An arginine projecting from a β-strand marks this site on a bacterial acyl-CoA thioesterase, with more arginines around it and a patch of uncharged side chains alongside. The binder is a helical miniprotein of 75 residues. All structures and outcomes here are computed, and none has been checked by experiment.

Target sequence: MTAEPPMFSHRLRVRYAEVDAQAVVYNAHYLMYYDIALVEYLRAQGLPEPATPPEPGRDFVVKRTSLEFDAPLRLDDLFDVTCRVARLGRSSITFALTIVRAGESTPCNRGEIIWVYTDMQQRRACPIPAHLRALLLGAATTSAPARP

Starting binder: MTEQHLQSIREEAEDWKEVYKANFPFDVKNPEHRAKVIRYAVEDATKDILILFDDVTKAEVEAAARKSIEELLDQ

Structure prediction before any mutation:
Amino acid sequence: MTAEPPMFSHRLRVRYAEVDAQAVVYNAHYLMYYDIALVEYLRAQGLPEPATPPEPGRDFVVKRTSLEFDAPLRLDDLFDVTCRVARLGRSSITFALTIVRAGESTPCNRGEIIWVYTDMQQRRACPIPAHLRALLLGAATTSAPARP
Amino acid sequence: MTEQHLQSIREEAEDWKEVYKANFPFDVKNPEHRAKVIRYAVEDATKDILILFDDVTKAEVEAAARKSIEELLDQ
């Protein structure tokens, strides 16, 4: 077996607009950092247009987001956002994400984002297309779901 | 538990049957293999259903998923 593939990472810097009066990043901006990195992760997987729906009338919608705040980011910090597919279900993708300050190894924030592939007219979960599933499985790391 | 919940559970079970045929050449006549397949399928289907719905319990979903999966494997 080959070595585990490198984990995707996207570097960002805390900007002035993102901090409160104490120069600490306000909680809501962590979702923005994760969204930015997630889009770049999908682009790295070879998706031609990340905002383009995979099928007419069907698209992924955010079902759940969970964040754990362990330590603050501060103005001008450089940090890396990591992203991996933690689970791939019939209709859902669970992304596991972390924020690690540059030069450190312990995450200061951890996130989980769940997308559900949805028929937009019926507002009902539907199966992830086989070709997209194959791409997502190729991107998955050690936590790939049991479902091939 | 509503009919919508039950229909989604059946869809999960049917998806697992297709995945099993294609990717897990377990001998379902072997009791140890059968038990493993059922355990994995019930766990995975339950996770999917609990993602989709917040008005069901893990226990009731597991029971319904097990029933559906066992019925499909007995066909």

That arginine is the target's Arg87, which the binder's second helix meets with Asp44, Lys47 and Asp48. Further along, binder Ile51 and Leu52 rest on the target's strands, while the first helix presents acidic residues to the loop carrying target Arg90. Each round mutates the parent, the best binder so far, and is judged against it.

What does p.Asp48Asn do, given that binder Asp48 forms salt bridges with target Arg87 and Arg147 and a hydrogen bond to the backbone of Arg90?

The variant ranks worse. Asn48 keeps only a hydrogen bond to Arg87, and the binder shifts, with its Leu52 losing a backbone hydrogen bond to target Lys63. The amide is similar in size to the acid, so the missing negative charge is the likely cause.

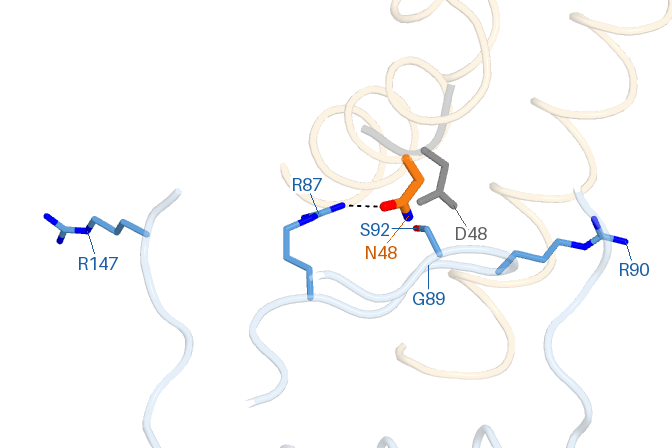
Binder mutation p.Asp48Asn near target Arg87, Arg90 and Arg147, with the old side chain gray, the new one orange and target residues blue. In every panel, a dashed line is a polar contact in that particular model; some don't hold up in repeat predictions, and the text doesn't count them.

Binder Asp44 pairs with target Arg87 and Arg147 and also makes a backbone hydrogen bond with Arg87. How does p.Asp44Glu fare?

By the model, it is more likely to bind, and it becomes the parent. Glu44 keeps both links to Arg87 but gives up Arg147. In the adjusted pose, binder Asp15 gains a salt bridge with target Arg90 and binder Trp16 settles against target Gly89. The longer acid may let this particular binder seat its first helix more snugly.

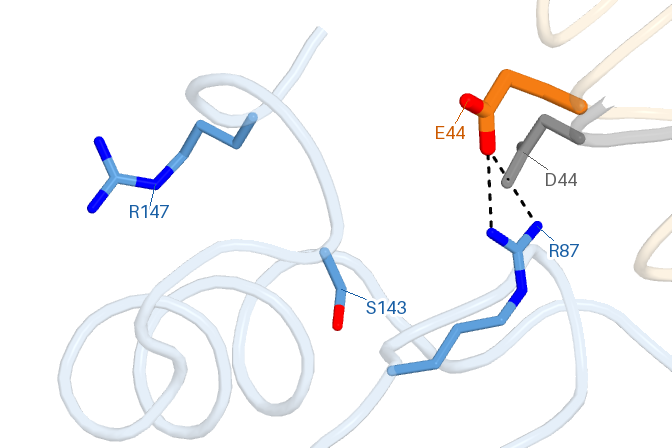
Binder mutation p.Asp44Glu with target Arg87, Ser143 and Arg147.

What follows from p.Glu12Asp/p.Lys47Ile, where binder Glu12 leans on target Arg90 and binder Lys47 lies along Arg87 despite their like charges?

This pair ranks far worse, and no reliable pose emerges. Removing a repulsion sounds helpful, but branched isoleucine may fit poorly where flexible lysine lay. With both mutations made together, neither can be singled out.

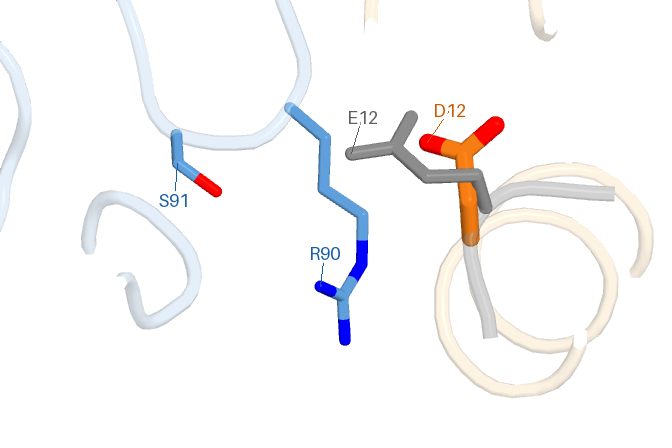
Binder mutation p.Glu12Asp near target Arg90 and Ser91, with the variant overlaid on the parent's pose.

In the parent, Asn23 has no lasting contact with the target, and Ile51 sits against target Ser92. What is the effect of p.Asn23Gln/p.Ile51Met?

The model finds it much less likely to bind. Gln23 only grazes the target's tail, while Met51 spreads over target Lys63, Ser92 and Ile114. Binder Asp48 loses its contact with target Gly89 and its hydrogen bond to the Arg90 backbone, so the longer methionine may be prying it off that loop.

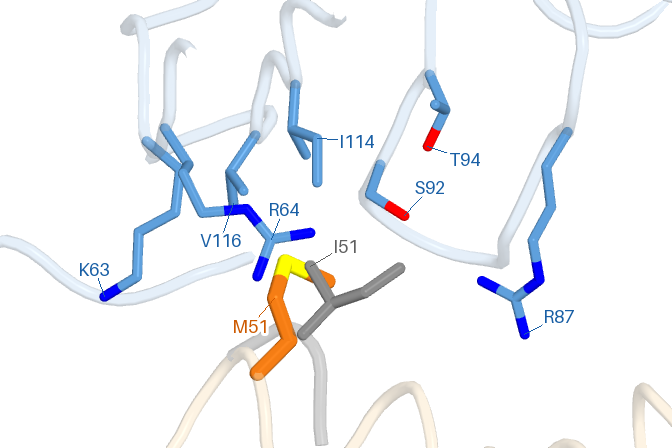
Binder mutation p.Ile51Met among target Lys63, Ser92, Ile114 and Val116.

How does p.Ser8Pro/p.Glu44Asp compare, when binder Ser8 makes no regular target contact and Glu44 holds target Arg87 by a salt bridge and a backbone hydrogen bond?

It ranks far worse, with no dependable placement on the target. Proline lacks the backbone NH that a helix needs and could distort the first helix. The round also undoes the earlier gain at position 44, so the blame cannot be divided.

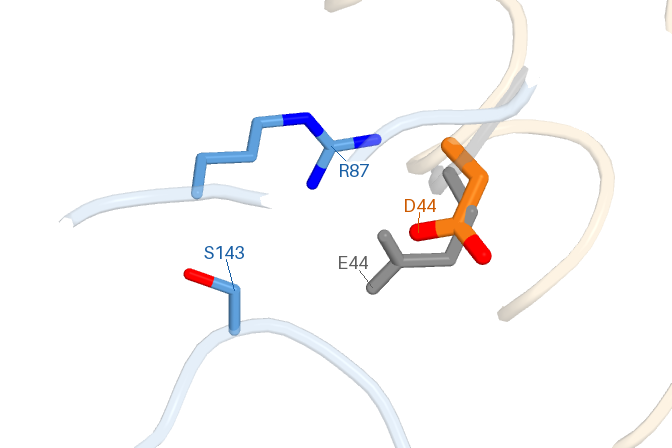
Binder mutation p.Glu44Asp near target Arg87 and Ser143, with the variant superimposed on the parent's pose.

And what of p.Asn23Ser/p.Ile51Met, which changes the binder's largely unengaged Asn23 along with the Ile51 that rests on target Ser92?

The result falls far below the parent in rank. Ser23 stays clear of the target, while Met51 touches target Ile114 and makes a backbone hydrogen bond with Lys63. The binder shifts, and its Asp48 again lets go of target Gly89 and Arg90. The same loss with different partners at position 23 points toward methionine, though it is not tested alone.

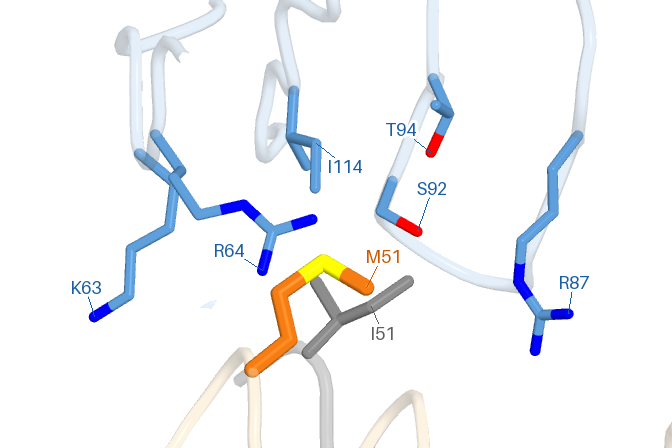
Binder mutation p.Ile51Met with target Lys63, Ser92 and Ile114.

Binder Glu11 forms a salt bridge with target Arg90. Where does p.Glu11Asn leave the design?

It is less likely to bind, by the model. Asn11 still touches Arg90 but cannot pair with its charge. The pose moves, and binder Trp16 and Asp48 both come away from target Gly89, suggesting that the salt bridge helps keep the binder aligned on this loop.

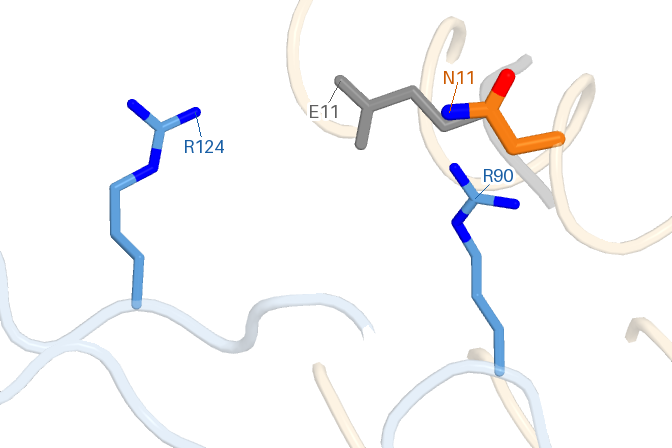
Binder mutation p.Glu11Asn with target Arg90 and Arg124.

What happens with p.Glu12Asp/p.Asp15Phe, given that both binder residues lie against target Arg90 and Asp15 also forms a salt bridge with it?

This variant ranks far better and is the new parent. Asp12 stays against Arg90, while Phe15 trades the salt bridge for packing on both Arg90 and target Arg133. Arginine's aliphatic stem and flat guanidinium group make good surfaces for an aromatic ring. That offers a plausible explanation, although the gain belongs to the pair.

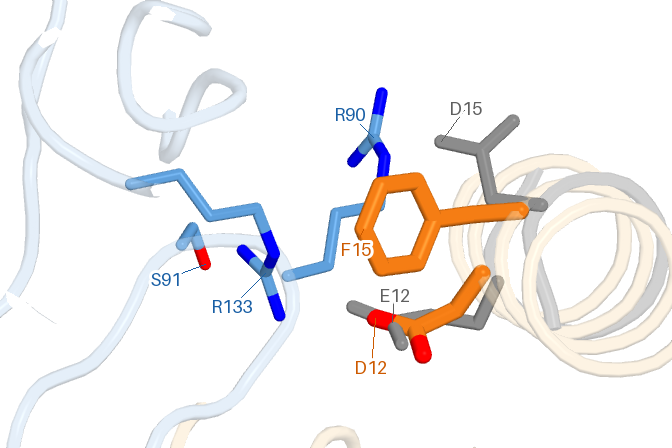
Binder mutations p.Glu12Asp/p.Asp15Phe near target Arg90, Ser91 and Arg133.

Binder Asp48 now pairs with target Arg87, nestles against Gly89 and hydrogen-bonds to the Arg90 backbone. How does the design respond to p.Asp48Trp?

Its rank drops sharply, and the model cannot settle on a pose. Tryptophan removes the charge and probably overfills a tight space beside the target's backbone.

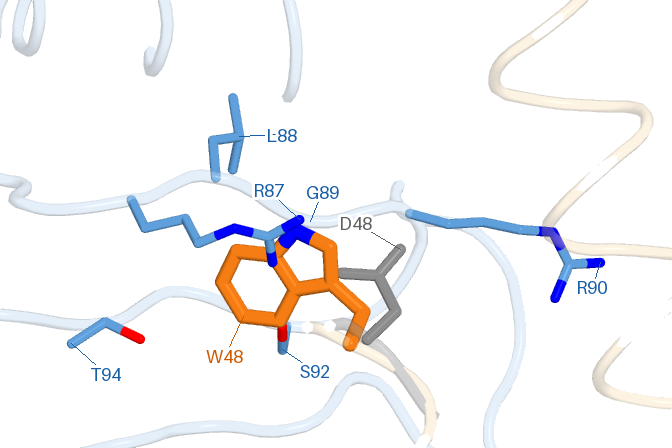
Binder mutation p.Asp48Trp near target Arg87, Gly89 and Arg90, with the variant placed on the parent's pose.

Phe24, in a binder loop, has no consistent target contact in this parent. What comes of p.Phe24Val?

The ranking is essentially unchanged, and the parent stays. Val24 is no more engaged than the ring was, which suggests that the interface depends little on this side chain.

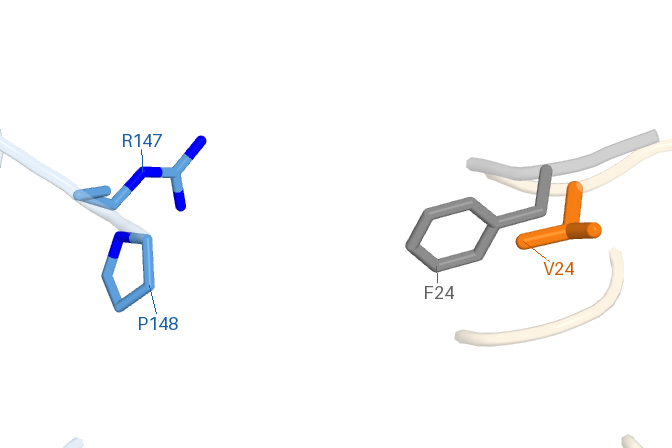
Binder mutation p.Phe24Val with target Arg147 and Pro148.

What does p.Phe24Trp/p.Glu44Asp bring, altering that same loop residue and the binder acid that grips target Arg87 by a salt bridge and a backbone hydrogen bond?

It is about as likely to bind as the parent, by the model, and is not kept. Trp24 finds no lasting partner, and Asp44 preserves both links to Arg87. Either acid appears workable in this background, so the earlier advantage of glutamate may depend on context.

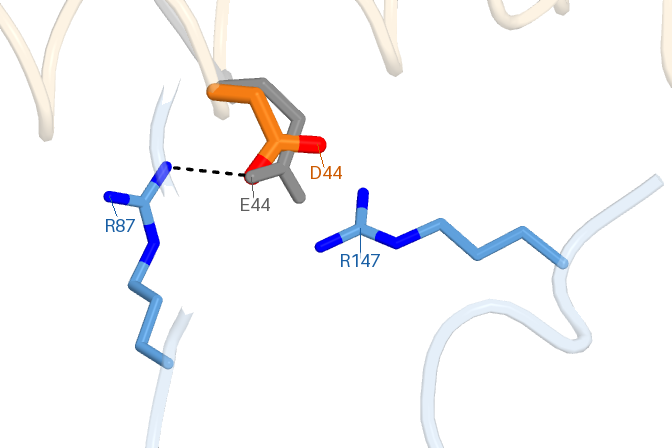
Binder mutation p.Glu44Asp with target Arg87 and Arg147.

With binder Phe24 mostly off the target and Lys47 pressed against the like charge of target Arg87, how does p.Phe24Tyr/p.Lys47Glu rank?

It comes out level with the parent, which is retained. Tyr24 brushes the target's tail, and Glu47 lies along Arg87 and adds a salt bridge. The contacts do not explain the lack of gain, though Arg87 may already be well served by binder Glu44 and Asp48.

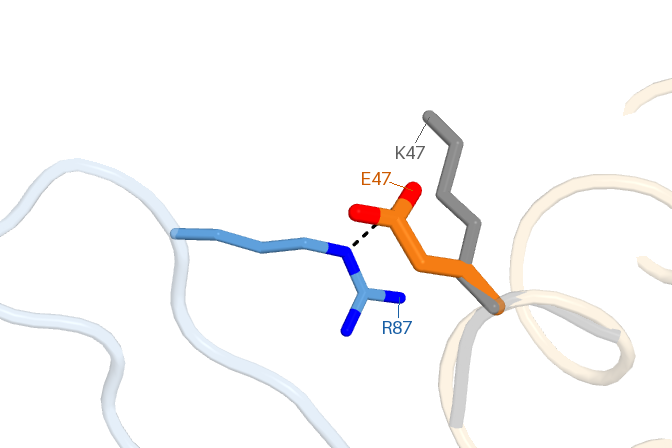
Binder mutation p.Lys47Glu beside target Arg87.

Binder Asp12 rests on target Arg90, and Asp48 engages target Arg87, Gly89 and the Arg90 backbone. What results from p.Asp12Asn/p.Asp48Ser?

Binding becomes far less likely, by the model. The binder adopts a different pose, with both new residues against target Ala86 and Ser48 hydrogen-bonded to target Arg84. Losing the Asp48 anchor would fit the earlier rounds, but the charge removed at position 12 may also matter.

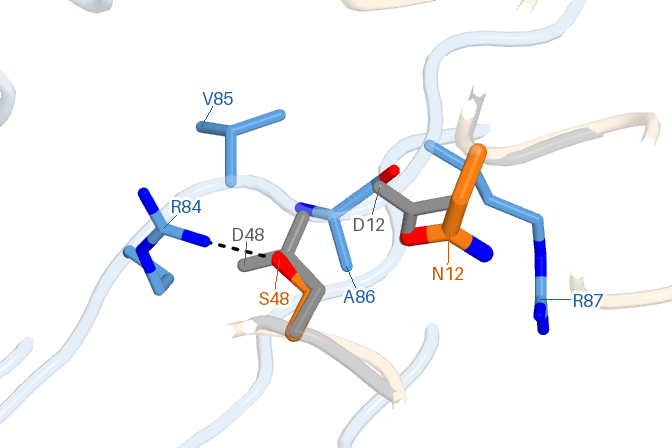
Binder mutations p.Asp12Asn/p.Asp48Ser near target Arg84, Ala86 and Arg87, with the parent overlaid on the new pose.

What does p.Phe24Tyr do alone, at a binder position lacking any persistent target contact?

The rank hardly moves, and the parent stands. Tyr24 makes no lasting contact either. This implies that the previous pairing with Glu47 was not hiding a large gain behind a harmful tyrosine.

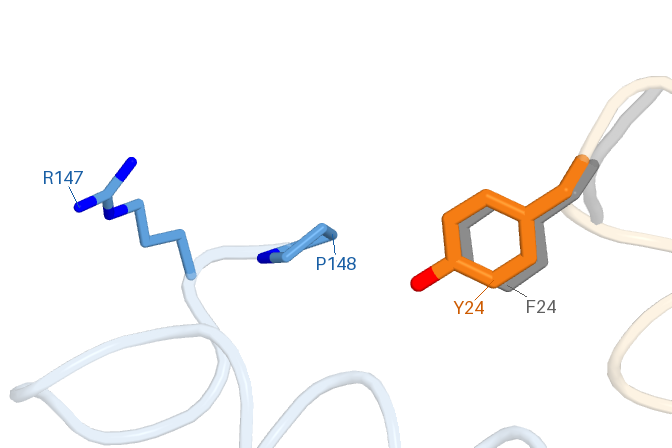
Binder mutation p.Phe24Tyr with target Arg147 and Pro148.

How does p.Phe24Trp/p.Lys47Ile turn out, replacing the binder's unengaged Phe24 and the Lys47 that runs alongside target Arg87?

It ranks much worse. Trp24 reaches target Pro145, while Ile47 only skims Arg87 and the neighboring strands. As the binder shifts, Glu44 loses its backbone hydrogen bond with Arg87 and Asp48 loses its salt bridge. Since Trp24 was tolerated earlier and Ile47 has appeared in another large decline, isoleucine is the likelier cause.

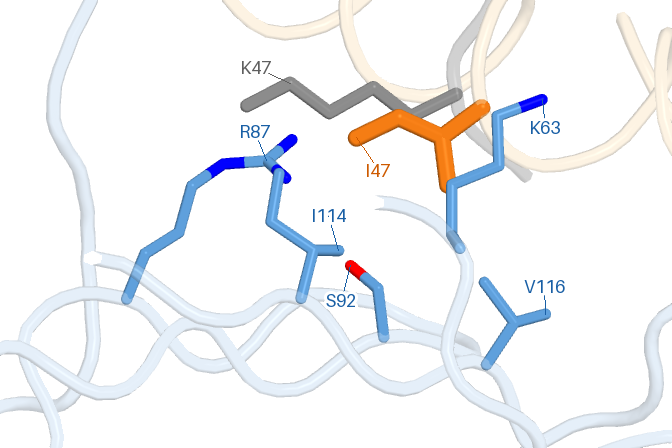
Binder mutation p.Lys47Ile near target Lys63, Arg87 and Ile114, with the parent superimposed on the new pose.

Binder Ile51 sits on target Ser92 and Ile114 in this parent. What is the outcome of p.Ile51Leu?

The two designs rank about equally, so the parent remains. Leu51 keeps Ile114 and exchanges Ser92 for target Lys63. A compact, branched hydrophobic residue seems to suit this patch in either shape.

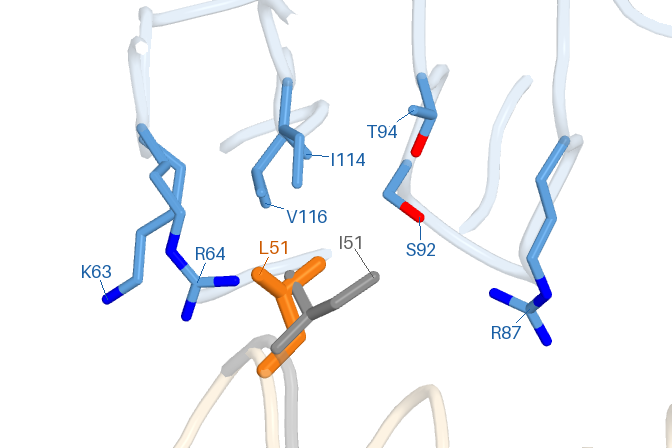
Binder mutation p.Ile51Leu among target Lys63, Ser92 and Ile114.

What about p.Ile51Pro/p.Leu52Lys, where binder Ile51 covers target Ser92 and Ile114, and Leu52 covers target Val116 and Ala125?

The model rates it far less likely to bind and gives no trustworthy pose. Proline may disrupt the second helix, while lysine puts a positive charge on a nonpolar patch near target Lys63. Either could account for the decline.

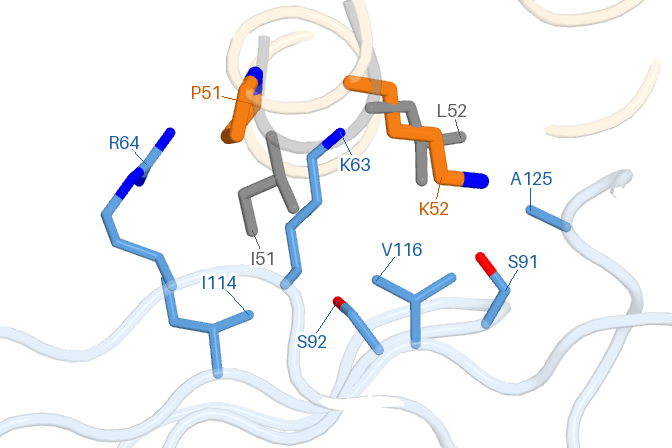
Binder mutations p.Ile51Pro/p.Leu52Lys near target Lys63, Ile114, Val116 and Ala125, with the variant overlaid on the parent's pose.

The best design overall carries p.Glu12Asp/p.Asp15Phe/p.Asp44Glu. It ranks far better than the starting binder, and its interface is predicted with confidence.

Final binder: MTEQHLQSIREDAEFWKEVYKANFPFDVKNPEHRAKVIRYAVEEATKDILILFDDVTKAEVEAAARKSIEELLDQ

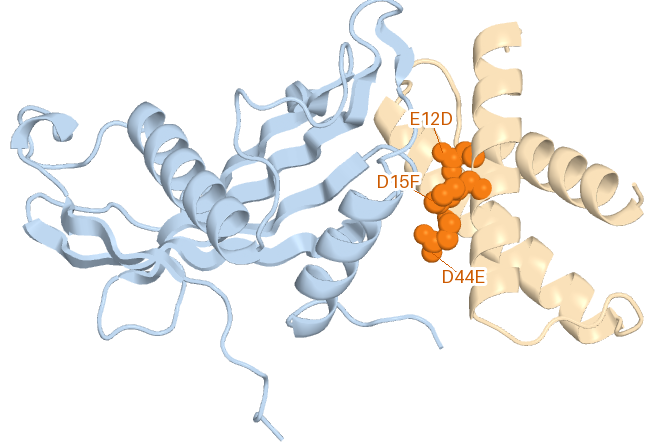
The final complex, with the target pale blue, the binder pale orange and the side chains that differ from the start as orange spheres.

Against this target, the predictions favor acids placed precisely around Arg87 and Arg90. Binder Asp48 is the clearest case, pairing with Arg87 while fitting against the Gly89–Arg90 loop, and every variant that replaces it ranks worse. Binder position 44 supplies another acid for Arg87, with glutamate ahead in one background and apparently level in another. On the first helix, the favored arrangement has Glu11 paired with target Arg90, Asp12 beside it, and Phe15 lying across Arg90 and Arg133.

The predictions also favor isoleucine or leucine at binder position 51, over target Ile114, and retaining Leu52 over target Val116 and Ala125. Position 47 accepts a long, flexible side chain of either charge, while position 24 tolerates several substitutions without gain. They argue against neutralizing binder Glu11 or Asp48 and against bulk at position 48. On the weaker evidence of paired mutations, they also disfavor Ile47, Met51, Lys52 and proline within either contact helix.